Client: The target is bacterial molybdenum cofactor biosynthesis protein B: MHVSAFVVTCSDSRNAARDESGRVLREVLEAEGHTVSGYKVIPDEPEAIRATVAEAREAGARVVLFTGGTGIGRRDSTVETLQALFEKTLPGFGELFRMLSYQEIGSPAMMSRATAGTYQGMILFALPGSPQAVRLGMHKLILPELGHAVRELTR
The starting design is a 91-residue minibinder: DEEEEEEAEELLEELWDLYEDVSEMFKEIAKKYKGEELKKIKATFYYLENLVYEFIDMDYEDDEYDYEIDFLFKELRKLKKAIKKFKKKNQ
Where do they meet?

Consultant: The binder's second helix lies across target loop residues Ser11 to Arg14, Gly129 and Ser130, and helical Ile105, Pro108, Pro131 and Gln132. Its first helix faces the target's Arg18 and Glu20. All structures and outcomes here are computed predictions, untested by experiment.

Client: Binder Glu20 and Lys27 form salt bridges with target Arg18 and Glu20, respectively. Binder Tyr46 rests on target Gln132, and Tyr53 on target Arg14 and Gly129 to Pro131. With E20L, K27Q, Y46F and Y53F, should we expect improvement?

Consultant: No, expect a decline. Both phenylalanines keep the tyrosines' contacts, but the salt bridges vanish and binder Asn50 leaves target Ile105. Lost charge pairing may contribute, though no swap is isolated.

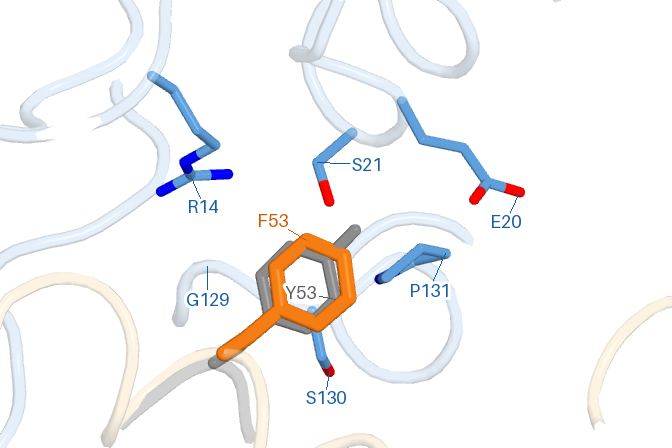
Y53F near target Arg14 and Gly129 to Pro131, with the old side chain gray, the new orange and target residues blue. Here and below, any dashes link polar atoms that lie close in one sampled model; the text follows the consensus of the predictions, so the two can differ.

Client: Leu12, in the first helix, grazes target Ser13. Should L12A bind worse than the current lead, our starting design?

Consultant: No, it is predicted to bind about the same. Ala12 makes no lasting contact. The binder loosens its hold on target Arg18 and Ile105, while its Asn50 gains a hydrogen bond to target Ser130, perhaps compensating.

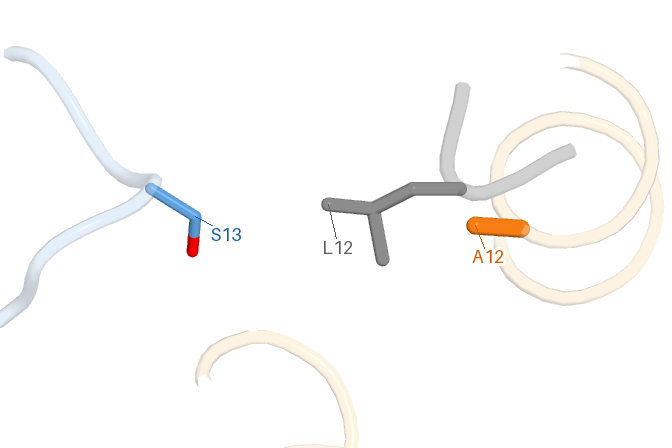
L12A beside target Ser13.

Client: Ala43, in the second helix, has no stable target partner. Does A43K gain or lose affinity?

Consultant: It gains predicted affinity and becomes the current lead. Lys43 brushes target Glu104, Ile105 and Gly106. A longer, positive side chain plausibly suits this acidic and hydrophobic edge, although the contact is light.

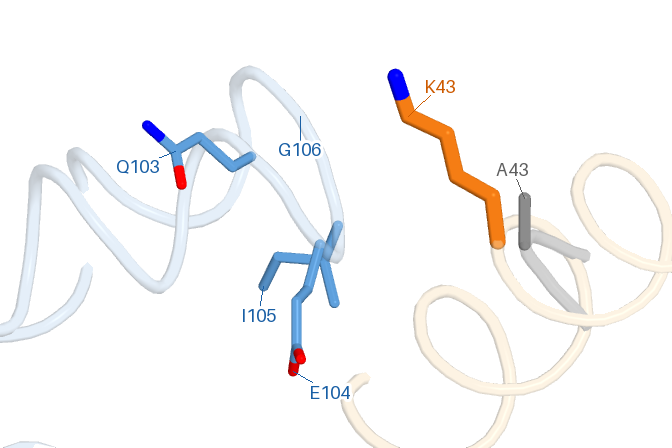
A43K beside target Gln103 to Gly106.

Client: Glu5, early in the first helix, is clear of the target. Should E5K be avoided?

Consultant: Not necessarily; it is predicted to be neutral, so the lead stands. Lys5 is also out of reach, which probably explains why reversing the charge matters little.

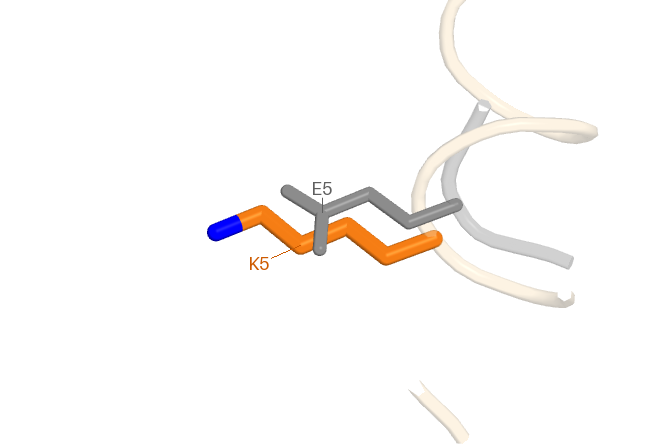
E5K, with no target residue close enough to draw.

Client: Binder Glu13 forms a salt bridge with target Arg18. After E13S, does the binder hold on more or less avidly?

Consultant: Apparently neither; predicted binding is unchanged. Ser13 of the binder loses the bridge, suggesting that this charge pair is dispensable on its own. The lead keeps Glu13.

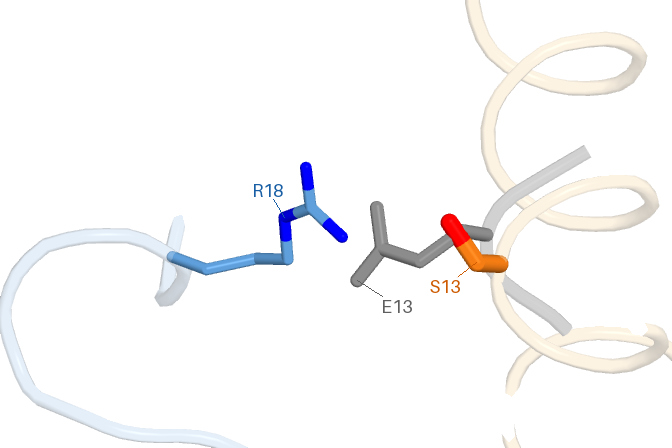
E13S near target Arg18.

Client: Binder Glu10 makes no lasting target contact. Does E10R undermine what the current lead does well?

Consultant: No, it keeps pace in the predictions, without replacing the lead. Even arginine's long side chain finds no partner from here.

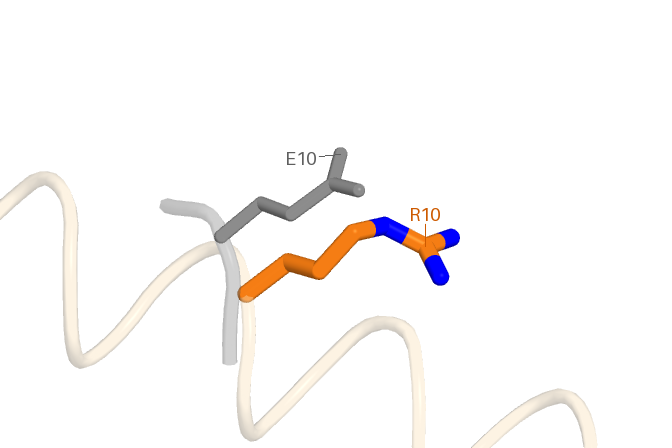
E10R, with no target residue within drawing range.

Client: Thr44 adjoins Lys43 but doesn't engage the target. If we introduce T44D, should the binder improve?

Consultant: No, expect no meaningful change. Asp44 stays unengaged too, so belonging to the binding helix seems insufficient to make a position matter.

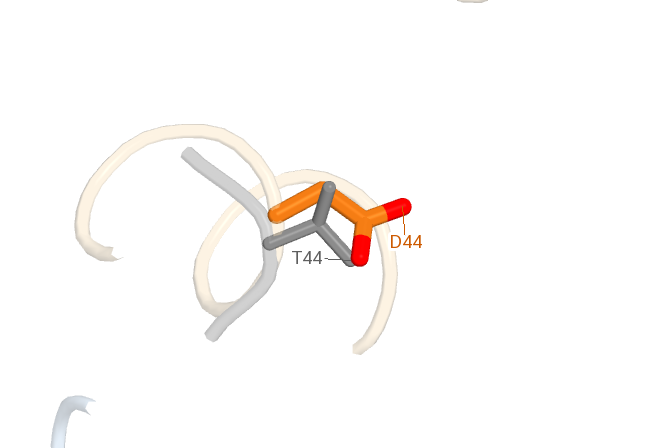
T44D, with no target residue near enough to show.

Client: Binder Lys43 skims target Glu104 to Gly106, Tyr47 meets target Pro108, and Tyr53 covers target Arg14 and Gly129 to Pro131. Binder Glu49 lies against target Ser130 and Pro131 and hydrogen-bonds to the Gln132 backbone. Should a candidate with K43R, Y47W, E49R and Y53N bind worse?

Consultant: Yes, it is predicted to be far worse, with no reliable binding arrangement from which to read contacts. Reversing the charge at 49 and removing the ring at 53 are plausible causes, but the swaps can't be separated.

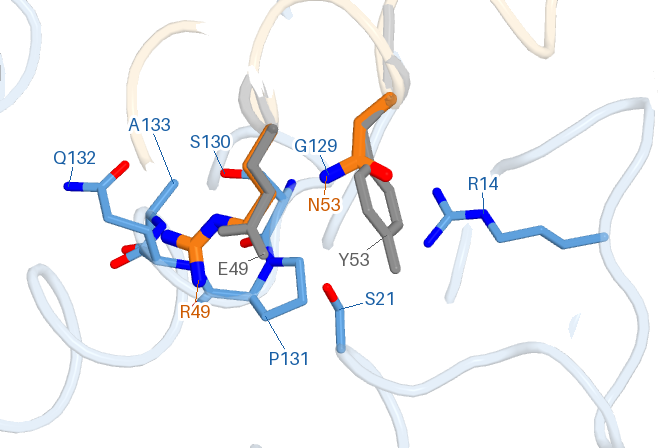
Y53N and E49R laid onto the earlier design's pose, near target Arg14 and Gly129 to Ala133.

Client: Binder Glu13 pairs with target Arg18, Tyr19 grazes target Glu20 and Pro131, and Tyr53 sits as before. Binder Ile56 leans on target Arg14, its backbone hydrogen-bonding to target Ser13. Do E13D, Y19V, Y53R and I56M together gain or lose affinity?

Consultant: They lose a great deal of predicted affinity, and the binder cannot be placed with confidence. Arg53 would put a positive charge beside target Arg14, which may be unfavorable, though the other swaps could contribute.

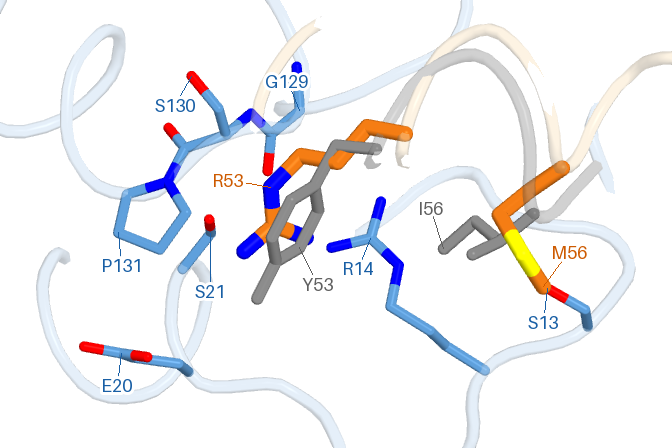
Y53R and I56M overlaid on the earlier design's pose, near target Ser13, Arg14 and Gly129 to Pro131.

Client: Lys43 and Ile56 make the contacts just described, while Glu64 and Glu75, in the third helix, make none. Should K43A, I56V, E64G and E75N be avoided as a set?

Consultant: Not necessarily; the set is predicted to be neutral, and the lead stays. Ala43 just reaches target Glu104. Val56 loses target Arg14 but keeps the hydrogen bond to target Ser13, which needs only backbone. Undoing A43K without clear cost suggests that its benefit depends on context.

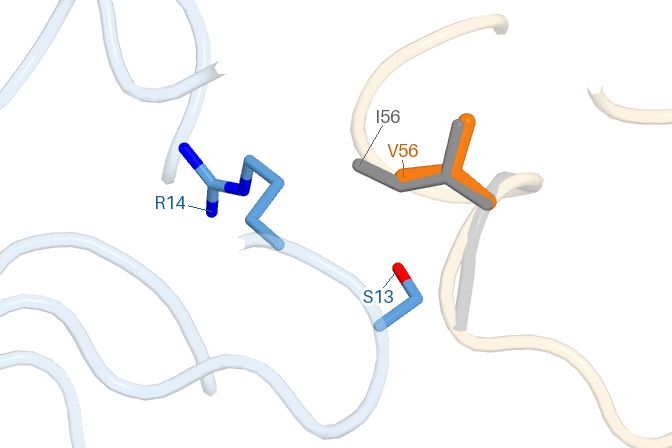
I56V beside target Ser13 and Arg14.

Client: Glu49 nestles against target Ser130 and Pro131 and bonds to the Gln132 backbone. After E49F alone, is binding more or less avid?

Consultant: Much less avid, the predictions suggest, and no dependable complex emerges. Glutamate can accept a hydrogen bond from a backbone amide, whereas phenylalanine cannot and is bulkier. That suggests a need for a well-fitted acceptor, consistent with the earlier decline involving arginine here.

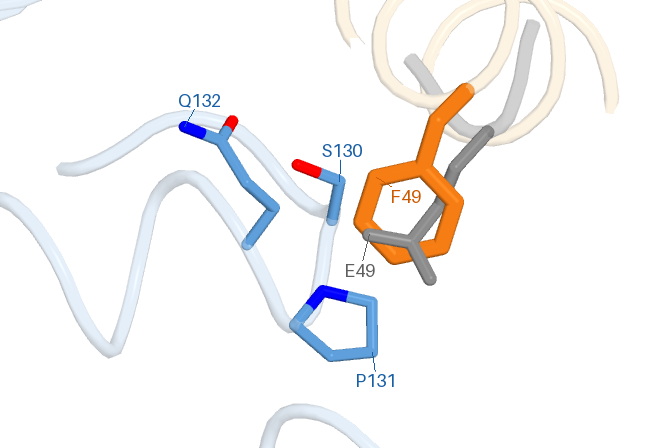
E49F beside target Ser130, Pro131 and Gln132.

Client: Binder Glu20 pairs with target Arg18, while Tyr46, Tyr47 and Ile56 rest on target Gln132, Pro108 and Arg14, respectively. Do E20D, Y46T, Y47W and I56A undermine the current lead?

Consultant: Yes, severely, by prediction. Asp20 loses its bridge, and Ala56 keeps only the backbone bond to target Ser13. Thr46 touches target Ile105 and Gln132, Trp47 still meets Pro108, and binder Asn50 shifts from target Ile105 to Ser130. Smaller side chains at 46 and 56 may fit less snugly, but the contacts don't fully explain so large a drop.

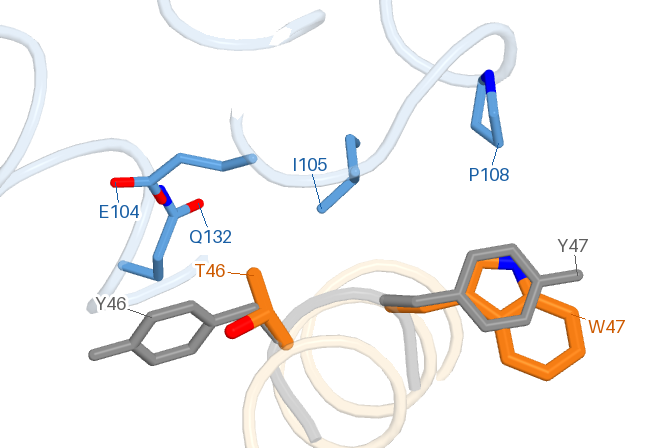
Y46T and Y47W near target Glu104, Ile105, Pro108 and Gln132.

Client: Binder Glu20 pairs with target Arg18, and Asn50 touches target Ile105; Ser23 and Glu68 have no target partners. With E20D, S23K, N50M and E68T, should we expect improvement?

Consultant: Yes, improvement is expected, and this becomes the current lead. Lys23 takes over from binder Lys27 in bridging to target Glu20. Met50 lies against target Ile105, where Lys43 now settles too, while Asp20 and Thr68 make no lasting contact. Methionine plausibly suits isoleucine's hydrophobic surface better than asparagine does, but the credit belongs to the set.

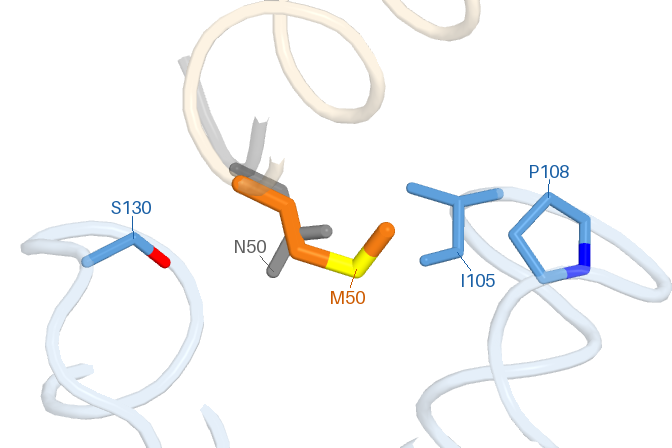
N50M near target Ile105, Pro108 and Ser130.

Client: Binder Asp57 hydrogen-bonds to target Ser11, Ser13 and the backbone of Asp12 and Ser13. Binder Glu13, Lys43 and Ile56 meet target Arg18, Ile105 and Arg14, respectively. Should E13M, K43L, I56E and D57S together bind worse?

Consultant: Yes, far worse by prediction. Met13 loses its bridge, and Leu43 only skims target Glu104. Glu56 gains a salt bridge to target Arg14 and hydrogen bonds to Ser11 and Ser13, but binder Ser57 merely brushes target Asp12, Arg75 and Asp76. Losing the aspartate's network may outweigh those gains.

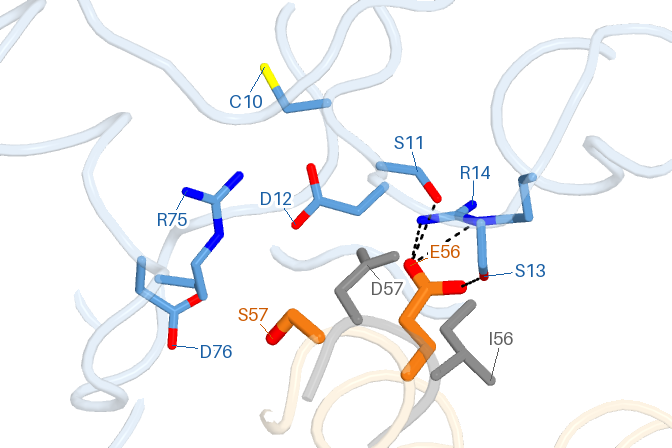
D57S and I56E near target Cys10 to Arg14, Arg75 and Asp76.

Client: Binder Trp16 grazes target Arg18, Lys43 and Met50 contact target Ile105, and Tyr47 contacts target Pro108. Do W16E, K43N, Y47M and M50L gain or lose affinity?

Consultant: They lose predicted affinity. Glu16 bridges to target Arg18, but binder Glu13 lets go of it. Asn43 bonds to the target's Glu104 backbone, and Met47 touches Ile105 and Pro108. Leu50 makes only glancing contacts, so looser coverage of target Ile105 may contribute.

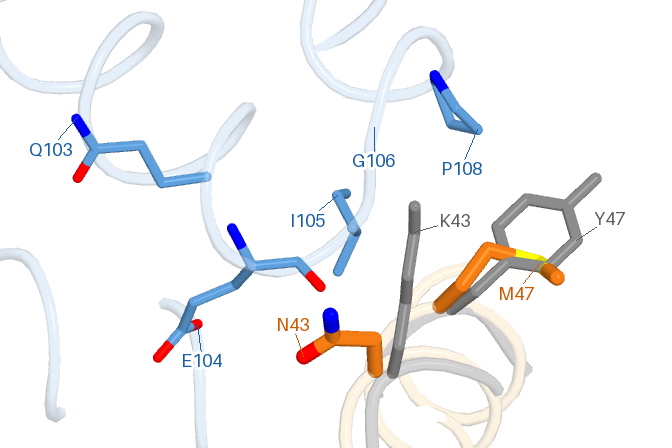
K43N and Y47M near target Gln103 to Gly106 and Pro108.

Client: Glu61, in a binder loop, doesn't engage the target. Should E61R be avoided?

Consultant: Not necessarily; the prediction is neutral, and the lead stays. Arg61 finds no partner either, so charge here seems unimportant.

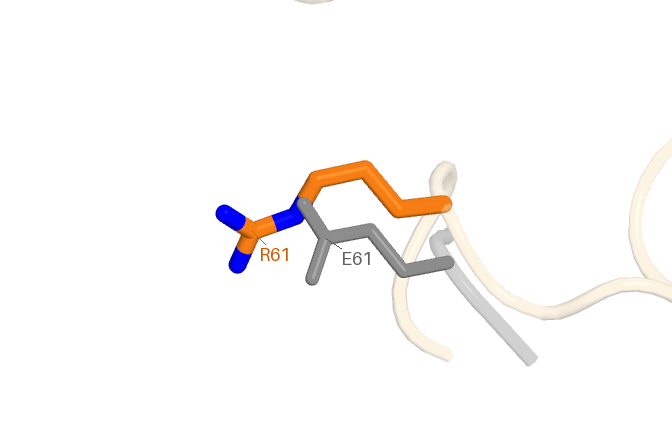
E61R, with no target residue close enough to appear.

Client: Binder Leu12 and Asp62 lack stable contacts, Tyr47 meets target Pro108, and Tyr53 spans target Arg14 and Gly129 to Pro131. After L12F, Y47F, Y53E and D62W, is binding more or less avid?

Consultant: Far less avid, as modelled. Phe12 grazes target Arg18, Phe47 keeps Pro108, and Trp62 touches nothing. Glu53 bridges to target Arg14 and still meets Ser130 and Pro131, but approaches the like-charged target Glu20. Repulsion and the missing ring are plausible causes, though neither is isolated.

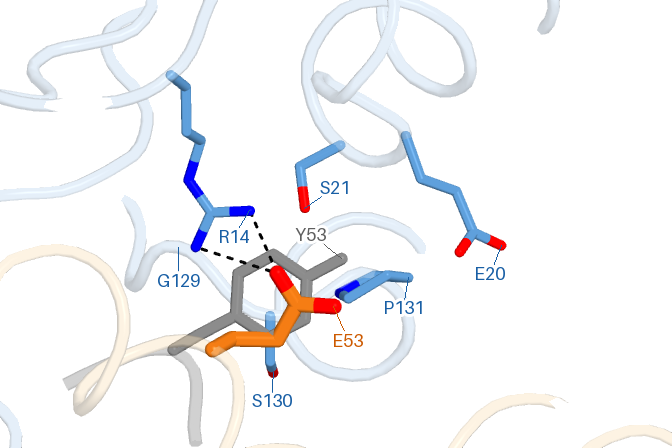
Y53E near target Arg14, Glu20 and Gly129 to Pro131.

Client: Lys43 lies against target Ile105, while Glu3, Glu64 and Thr68 are away from the interface. Do E3A, K43S, E64A and T68E undermine the current lead?

Consultant: No, this candidate is predicted to keep pace, without displacing it. Ser43 hydrogen-bonds to the target's Glu104 backbone, and binder Lys42 gains a salt bridge to Glu104, perhaps replacing the lost packing. The other new residues stay unengaged.

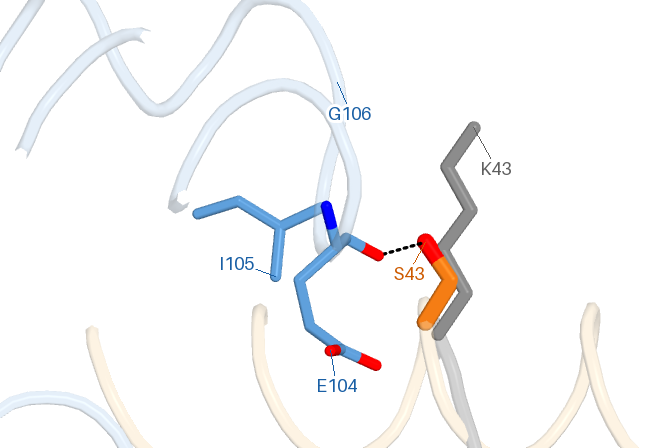
K43S beside target Glu104, Ile105 and Gly106.

Client: Which design is best overall?

Consultant: The one carrying A43K, E20D, S23K, N50M and E68T, which is predicted to bind better than the start, with a confidently modelled interface: DEEEEEEAEELLEELWDLYDDVKEMFKEIAKKYKGEELKKIKKTFYYLEMLVYEFIDMDYEDDEYDYTIDFLFKELRKLKKAIKKFKKKNQ

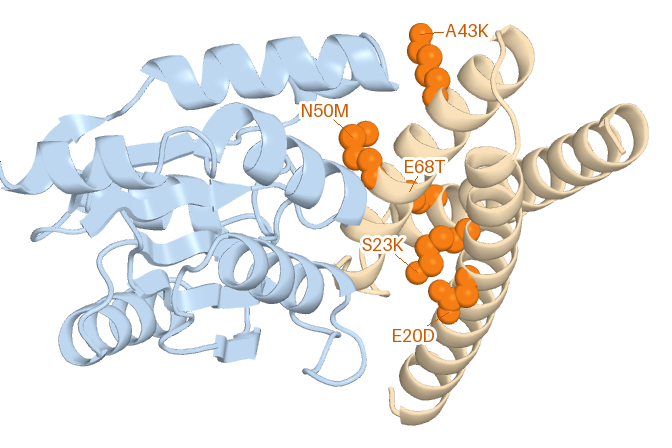
The final complex, with the target pale blue, the binder pale orange and side chains that differ from the start as orange spheres.

Client: What does this target want from a binder?

Consultant: The predictions favor an interface carried by the second helix. The clearest case is binder Glu49, hydrogen-bonding to the target's Gln132 backbone. They also favor Asp57 bonding into target Ser11 to Ser13, Tyr53 across target Arg14 and Gly129 to Pro131, and Tyr46 and Tyr47 on target Gln132 and Pro108, although those positions change only in groups. At binder position 56, isoleucine or valine appears acceptable.

Met50 and Lys43 against target Ile105, with Lys23 facing target Glu20, accompany the predicted gains, though 43 can accept smaller residues. The predictions argue against phenylalanine at 49 and, less directly, against reversing its charge, removing the ring at 53 or shortening Asp57. Charge swaps away from the interface offer little, and new salt bridges don't appear to rescue a disrupted core.